Scientist: The target is a response regulator receiver protein from Catenovulum agarivorans, and the binder is a 63-residue minibinder.

Target: MNILLVDDNASVRGVLAQALETHGYQVTTADNGLAGLNAAKNGCYDFIVTDYKMPIIDGVKLIENITTDLKFPKSKVLLLTTEVSDKAKFIFEKLKINWLAKPVEAAQLLKQLPQVPTPQIA

Starting design: SNNMSPKERVELMIKRTERHIAEARAAHGGKLPKKDERIVEAYIRDVKRHMRRLDRAERRANQ

Predicted starting complex, target first:
């Protein structure tokens, strides 16, 4: 189960990546939106988690590029945002973008992801 | 074209991304802050590397 995590805050990115890895996910990280687009072009991911406010390419632009140009399904994308104004929420709803408010607990994030398959035990 | 290959989809994404970079530069008077211009430079290098990899994979698939 491969996750792409895009967040320009090194502390947040590190904490979330470690939590995901501890729960059996394989995590690729990117520290900006352009690096995130490059990662999405280069690999196959089961889920993509992105920060909203980033220089050059923000999380909304990132999601629109990957879902339009790479046909990545929006049901497998999650936006993490401190911006939760009515205007921002209207944009997220109009574009059908799934989101969580920051700060995000690792447990909240894990609930949004595809389950890691349970090993078959004889 | 009507049936885009994975390479063609990536090419389309690159064009859209170039537009976003141009818009960001225009918002900063034609040049981004130094840190952000370095991010763009790194992106361009990675795109070129990725396109070479896609070209090699496409040739192998075509035999």
């Amino acid at each position: 189960m491969n996750i792409l995590l895009v967040d320009d805050n090194a502390s947040v990115r590190g904490v979330l990546a470690q939590a995901l890895e501890t729960h059996g996910y394989q995590v690729t990280t990117a520290d900006n939106g352009l690096a995130g687009l490059n990662a999405a072009k280069n690999g196959c991911y089961d889920f993509i988690v992105t920060d909203y406010k980033m220089p050059i390419i923000d999380g909304v632009k990132l999601i629109e590029n990957i879902t339009t140009d790479l046909k990545f399904p929006k049901s497998k994308v999650l936006l993490l945002t401190t911006e939760v104004s009515d205007k921002a929420k209207f944009i997220f709803e109009k574009l059908k973008i799934n989101w969580l408010a920051k700060p995000v607990e690792a447990a909240q994030l894990l609930k949004q992801l595809p389950q890691v398959p349970t090993p078959q035990i004889a | 074209s009507n049936n885009m290959s994975p390479k063609e989809r990536v090419e389309l994404m690159i064009k859209r991304t170039e537009r976003h970079i141009a818009e960001a530069r225009a918002a900063h008077g034609g040049k981004l802050p130094k840190k952000d211009e370095r991010i763009v430079e790194a992106y361009i290098r990675d795109v070129k590397r990725h396109m070479r990899r896609l070209d090699r994979a496409e040739r192998r698939a075509n035999q």

How does the design sit on the target?

Colleague: All structures and outcomes here are computed predictions, untested by experiment. Two binder helices lie across the target. On the first, Met13 nestles among the target's Leu37, Lys41, Asn65, Asp69 and Leu70, Arg16 forms a salt bridge to Asp69, and His20 hydrogen-bonds to Asn65. On the second, Tyr43 rests against the target's Leu34 and Asn38. The binder's Ala24, Leu32, Asp36 and Ile39 gather around Ile56, in a target loop.

Scientist: Each step starts from the incumbent, the best design so far. What does H50Q, on the second helix, do?

Colleague: Computed binding stays about level. Glutamine keeps the histidine's hydrogen bond to the target's Asn42 but loses its packing against Lys41, which gains a hydrogen bond from the binder's Tyr43. These effects may cancel, and His50 stays.

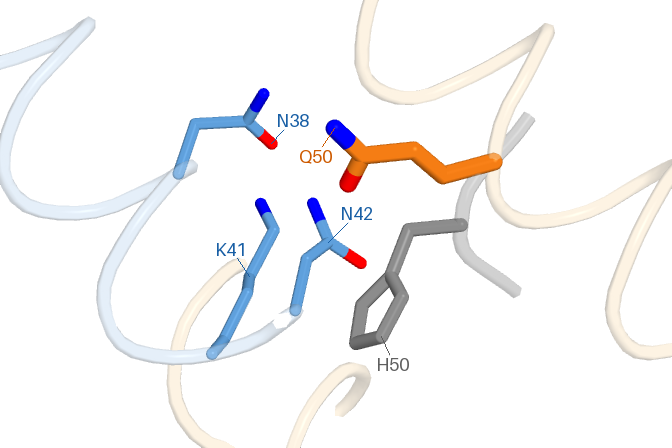
H50Q, with the old side chain in gray, the new one in orange, and the target's Asn38, Lys41 and Asn42 in blue. Here and below, any dashes link polar atoms that lie close in one sampled model; a bond that most other predictions lack is treated as absent in the text.

Scientist: And Y43N, on the same helix?

Colleague: It is predicted to impair binding and is dropped. Tyrosine covers the target's Leu34 and Asn38, whereas the asparagine variant cannot be placed reliably. A small polar amide is probably a poor partner for that leucine.

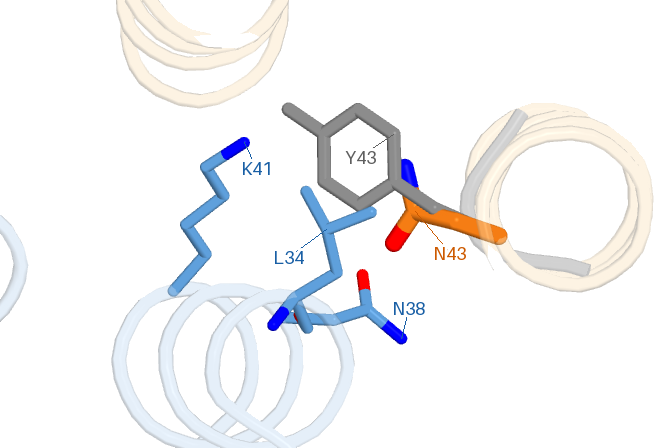
Y43N beside the target's Leu34, Asn38 and Lys41.

Scientist: What about L12F, on the first helix?

Colleague: Predicted binding hardly moves. Leucine only grazes the target's Asp69, and phenylalanine lies against it, but a nonpolar ring presumably gains little from a carboxylate. The incumbent stands.

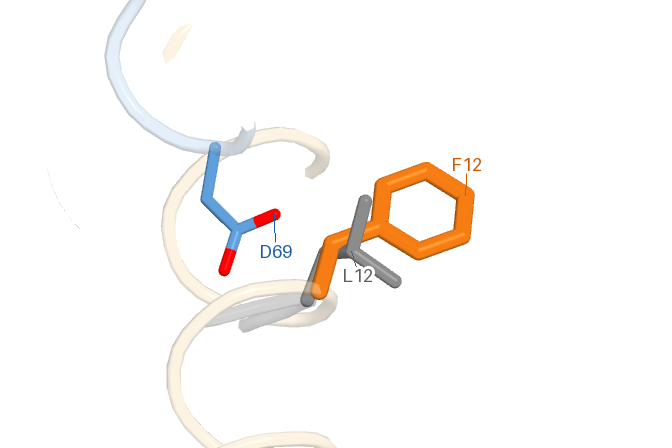
L12F with the target's Asp69.

Scientist: How does V40H, on the second helix, fare?

Colleague: Computed binding goes down sharply, so valine stays. It lightly touches the target's Leu34 and Ile56, and with histidine the binder's placement becomes uncertain. A larger, more polar side chain may not fit beside those hydrophobic residues.

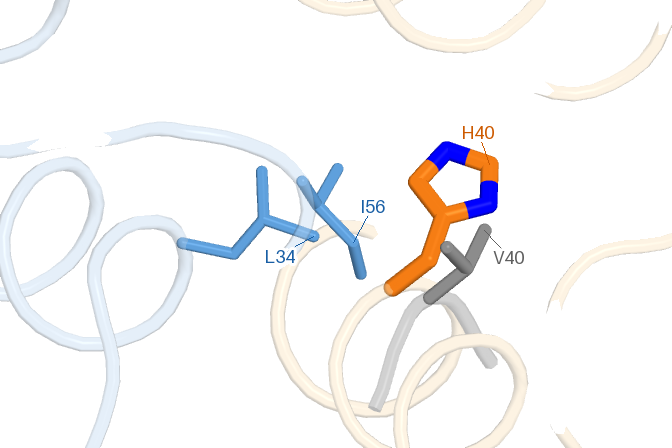
V40H laid onto the earlier design's pose, near the target's Leu34 and Ile56.

Scientist: What happens with Y43W?

Colleague: There is no real shift in computed binding, and tyrosine remains. Tryptophan still meets the target's Leu34 but gives up Asn38. Around the target's Ile56, the binder's Val40 gains contact while Ala24 and Leu32 lose it, so the larger ring seems to be accommodated by some rearrangement.

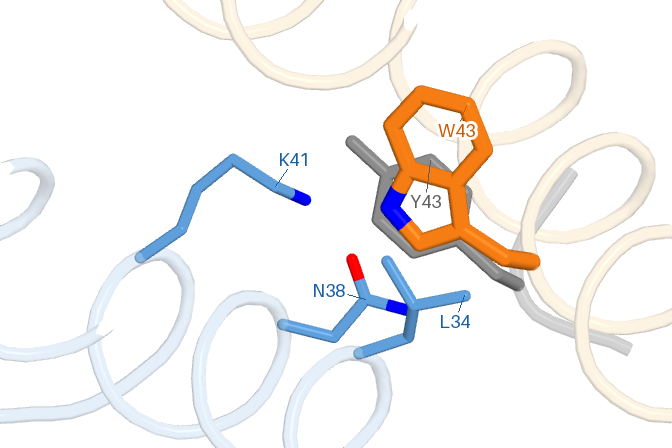
Y43W alongside the target's Leu34, Asn38 and Lys41.

Scientist: And Y43M?

Colleague: That change is predicted to impair binding severely and is discarded. The ring that lay against the target's Leu34 and Asn38 is gone, and no dependable arrangement emerges. Since methionine is nonpolar, hydrophobicity alone appears insufficient here; a flat, rigid shape may matter.

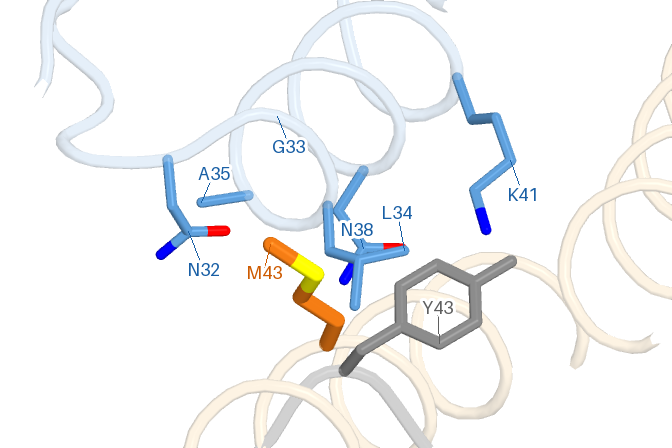
Y43M overlaid on the earlier design's pose, with the target's Asn32, Gly33, Leu34, Ala35, Asn38 and Lys41.

Scientist: What does V10A do, early in the first helix?

Colleague: It leaves predicted binding much the same. Valine leans on the target's Lys41, alanine makes no lasting contact, and the binder's His50 also loses its packing against that lysine. Those contacts seem to contribute little. The incumbent keeps Val10.

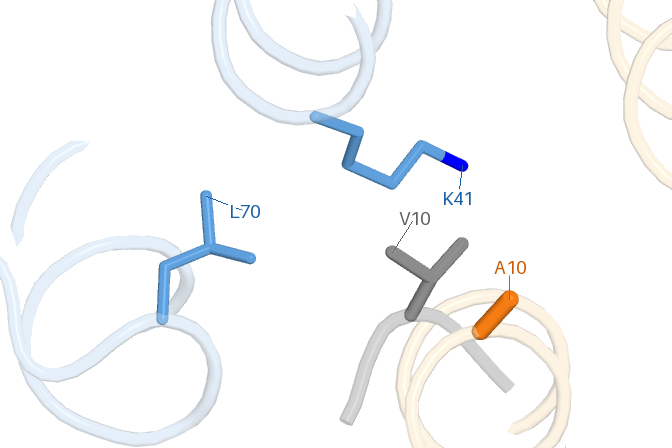
V10A near the target's Lys41 and Leu70.

Scientist: What about Y43F?

Colleague: Computed binding goes up greatly, making this the incumbent. Phenylalanine keeps tyrosine's contacts with the target's Leu34 and Asn38. Elsewhere, the binder's Arg16, Val40 and Asp46 gain packing against the target's Asp69, Ile56 and Asn38, respectively. Only a hydroxyl is removed, so the site plausibly prefers a compact aromatic ring without a polar group, which may let both helices settle closer.

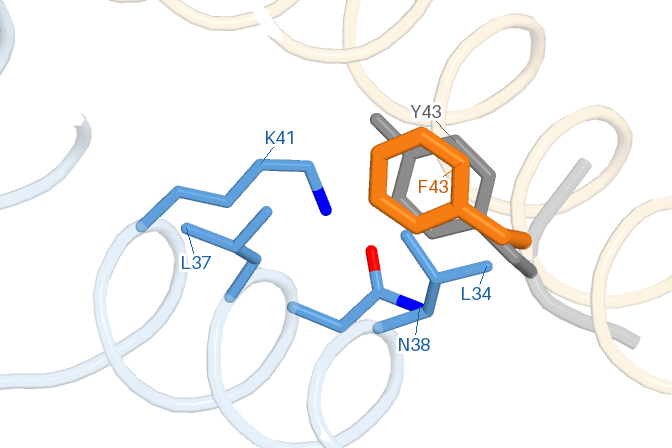
Y43F among the target's Leu34, Leu37, Asn38 and Lys41.

Scientist: And its neighbour, with A42E?

Colleague: Predicted binding is essentially unchanged. Neither alanine nor glutamate holds a contact with the target, which probably explains why the charge is tolerated. Ala42 stays.

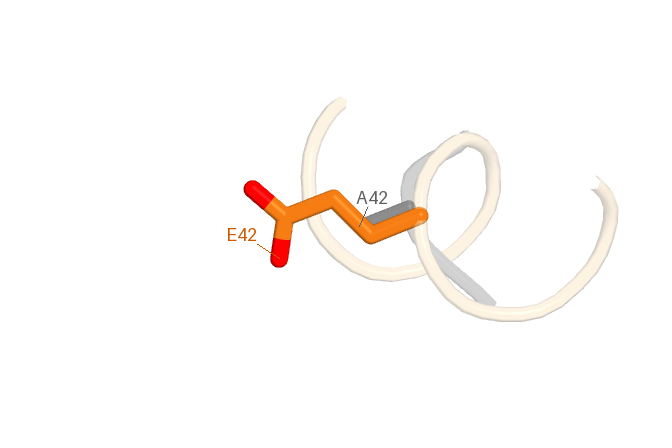
A42E, with no target residue close enough to be drawn.

Scientist: What comes of D46P, further along the second helix?

Colleague: Computed binding falls steeply, and the change is rejected. In the incumbent, Asp46 lies against the target's Asn38 and forms a salt bridge with Lys41, whereas proline merely brushes Asn38. Proline also lacks the backbone hydrogen a helix uses for bonding, so distortion may add to the loss of the charge pair.

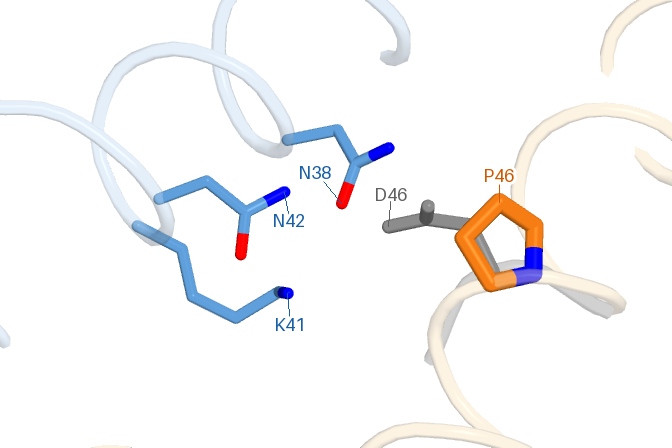
D46P beside the target's Asn38, Lys41 and Asn42.

Scientist: How do R9L, L12I and E23D do together on the first helix?

Colleague: They are predicted to impair binding, so none is kept. Arg9 skims the target's Asp69, Leu70 and Lys71, and leucine no longer reaches Leu70. Isoleucine at 12 loosens the contact leucine now makes with Asp69, and shortening Glu23 removes a faint touch on the target's Lys61. The step cannot show which loss matters.

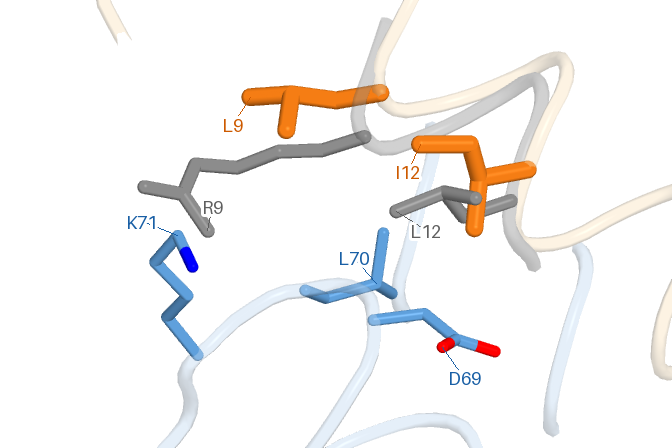
R9L and L12I with the target's Asp69, Leu70 and Lys71.

Scientist: What about L32V, in the loop between the helices?

Colleague: Computed binding goes down a long way, and leucine stays. The shorter valine scarcely reaches the target's Ile56, where leucine rests. The binder's Ile39 also loses Ile56 and Arg16 loses its packing against Asp69, although Asp36 gains the target's Pro55. The wider loosening may be the cost, since Y43W lost the Leu32 contact without a predicted penalty.

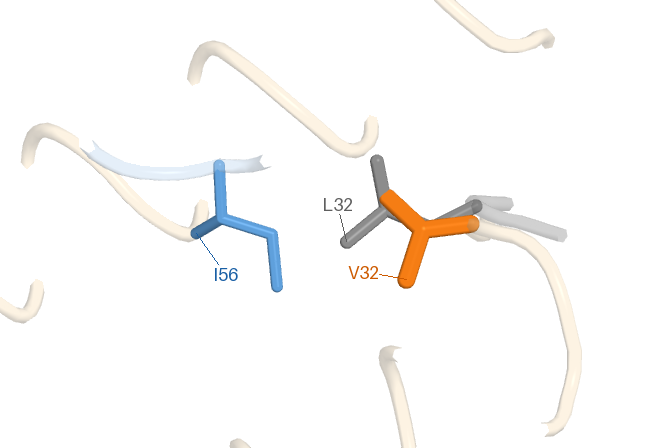
L32V next to the target's Ile56.

Scientist: Returning to position 50, what does H50T do?

Colleague: It is predicted to improve binding and joins Phe43 in the incumbent. Threonine sits against the target's Lys41 and hydrogen-bonds to Asn42, just as histidine does, so the contacts don't explain the gain. Unlike glutamine earlier, it does preserve both interactions.

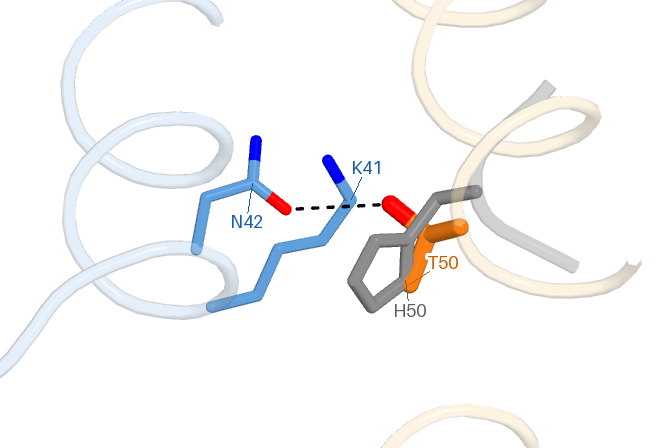
H50T with the target's Lys41 and Asn42.

Scientist: And the charge reversal R9E?

Colleague: Computed binding goes down, so Arg9 remains. Arginine now lies against the target's Leu70, while glutamate only grazes Asp69, Leu70 and Lys71. The binder's Thr50 also loses its packing against Lys41. Shorter reach, or repulsion from Asp69, could be responsible.

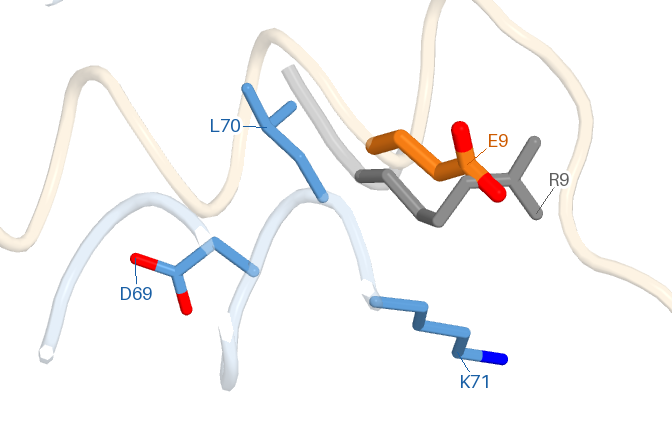
R9E near the target's Asp69, Leu70 and Lys71.

Scientist: What happens when L12K, M13H and H20E are combined?

Colleague: Predicted binding drops heavily, and the incumbent is retained. The variant has no trustworthy placement. Beforehand, Leu12 meets the target's Asp69, His20 meets Ile57 and Lys61, and Met13 fills the patch around Leu37 and Leu70. A polar ring in place of that methionine is a reasonable suspect, but the step doesn't isolate it.

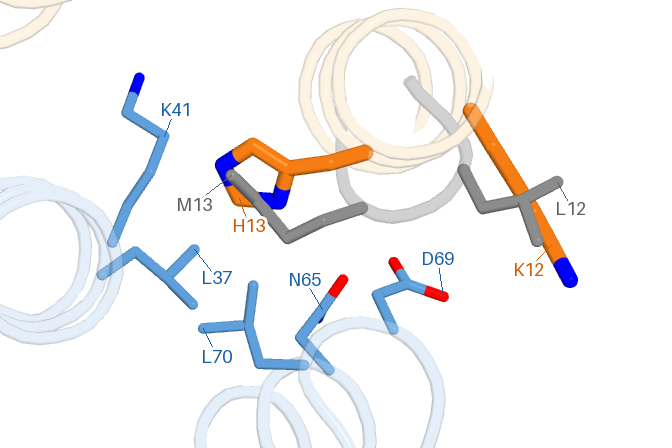
M13H and L12K with the target's Leu37, Lys41, Asn65, Asp69 and Leu70.

Scientist: What about H20Q alone?

Colleague: Computed binding goes up, and glutamine is carried forward. In the incumbent, His20 touches the target's Ile57 and Lys61 but no longer hydrogen-bonds to Asn65. Glutamine gives up Ile57, keeps Lys61 and restores that bond, perhaps because its flexible amide finds a better angle. The binder also gains packing from Leu32 to the target's Ile56 and a hydrogen bond from Arg53 to Asn42.

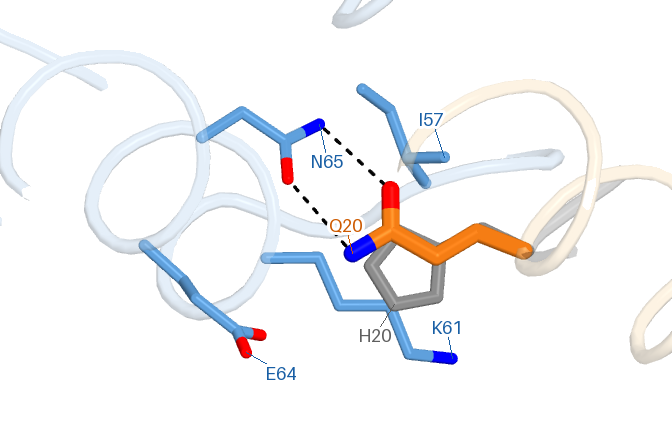
H20Q among the target's Ile57, Lys61, Glu64 and Asn65.

Scientist: How about D36Q, I39M and V47T, all on the second helix?

Colleague: Together they are predicted to improve binding, and all enter the incumbent. Gln36 keeps aspartate's contact with the target's Ile56 and adds Pro55. Met39 keeps the target's Asn32 but trades Leu34 and Ile56 for Pro55. Thr47 only brushes the target's Asn38 and Lys41, where valine pressed against that lysine, and the binder's Val40 loses Ile56. Longer side chains reaching Pro55 may outweigh the losses, though no single change can take the credit.

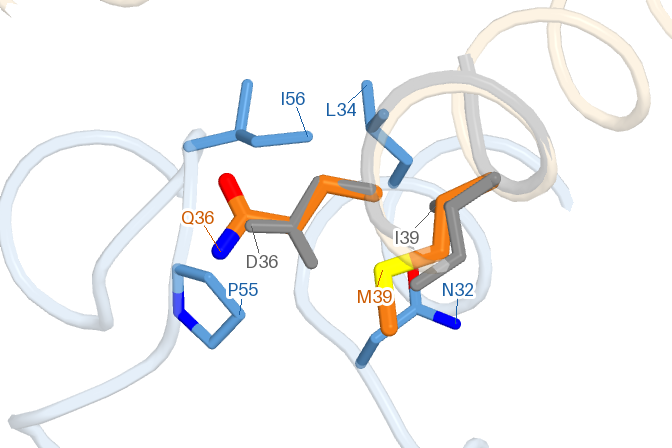
I39M and D36Q beside the target's Asn32, Leu34, Pro55 and Ile56.

Scientist: And L32M, Q36R and F43I together?

Colleague: Computed binding goes down drastically, and the set is discarded. Leu32 and Gln36 hold the target's Ile56 loop and Phe43 covers Leu34 and Asn38, but where their replacements sit is uncertain. Harm from losing the ring would fit the asparagine and methionine results at 43, although the other changes may contribute.

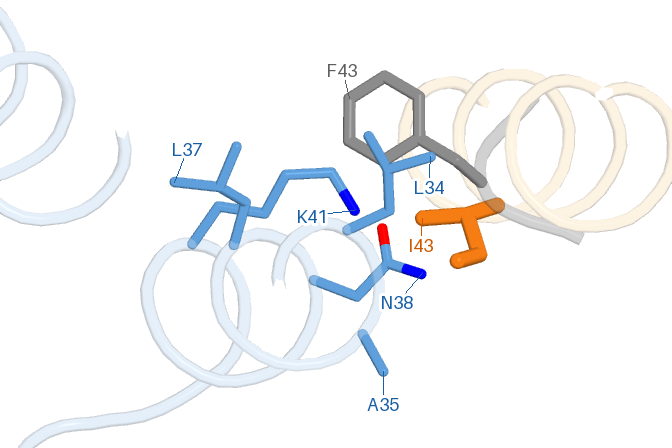
F43I laid onto the earlier design's pose, with the target's Leu34, Ala35, Leu37, Asn38 and Lys41.

Scientist: What does L12K do by itself?

Colleague: Predicted binding holds about steady, so Leu12 stays. Lysine rests against the target's Asp69 as leucine does, with no salt bridge despite the opposite charges. This suggests that M13H, H20E or both drove the earlier combined loss, though the incumbent has changed since then.

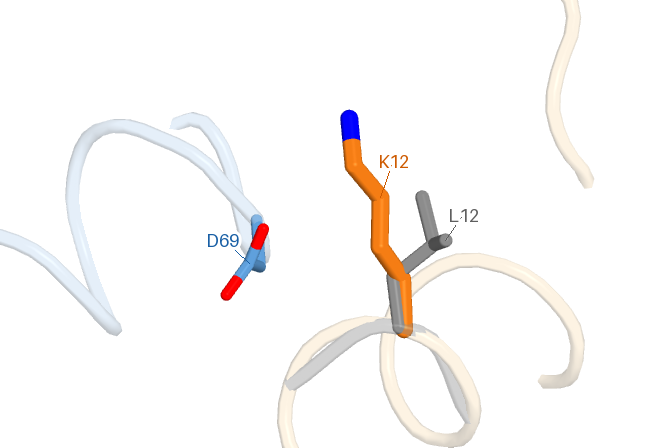
L12K next to the target's Asp69.

Scientist: Which design is best overall?

Colleague: The one carrying H20Q, D36Q, I39M, Y43F, V47T and H50T. Its computed binding is far above that of the start, and its interface is predicted with confidence.

Final design: SNNMSPKERVELMIKRTERQIAEARAAHGGKLPKKQERMVEAFIRDTKRTMRRLDRAERRANQ

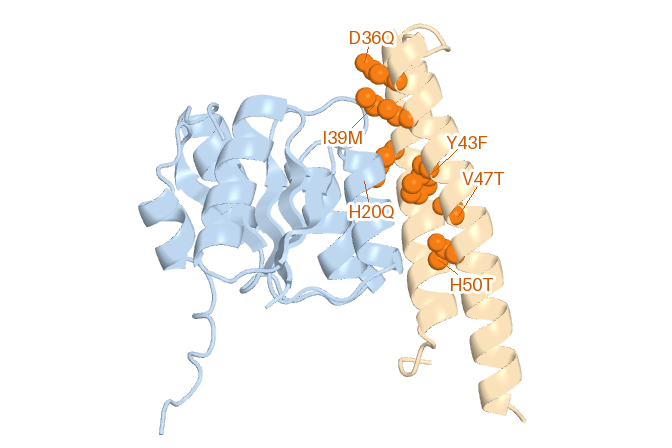
The whole final complex, with the target in pale blue, the binder in pale orange, and side chains that differ from the start as orange spheres.

Scientist: So what does this target want from a binder?

Colleague: The predictions favor an aromatic ring at binder position 43, against the target's Leu34 and Asn38, with phenylalanine the best of those tried. They also favor enclosing the target's Pro55 and Ile56, using leucine at 32 and the long side chains of Gln36 and Met39, a pair supported only in combination with Thr47. Met13 spans the patch around the target's Leu37 and Leu70, though it is never changed alone.

Around this core, the predictions favor polar partners: Gln20 for the target's Asn65, Arg16 for Asp69, and Asp46 and Thr50 for Lys41 and Asn42. Binder positions 10, 12 and 42 tolerate the single changes tried. The things to avoid, on these predictions, are a nonaromatic residue at 43, a bulky polar one at 40, a shorter one at 32, proline at 46 and an acid at 9.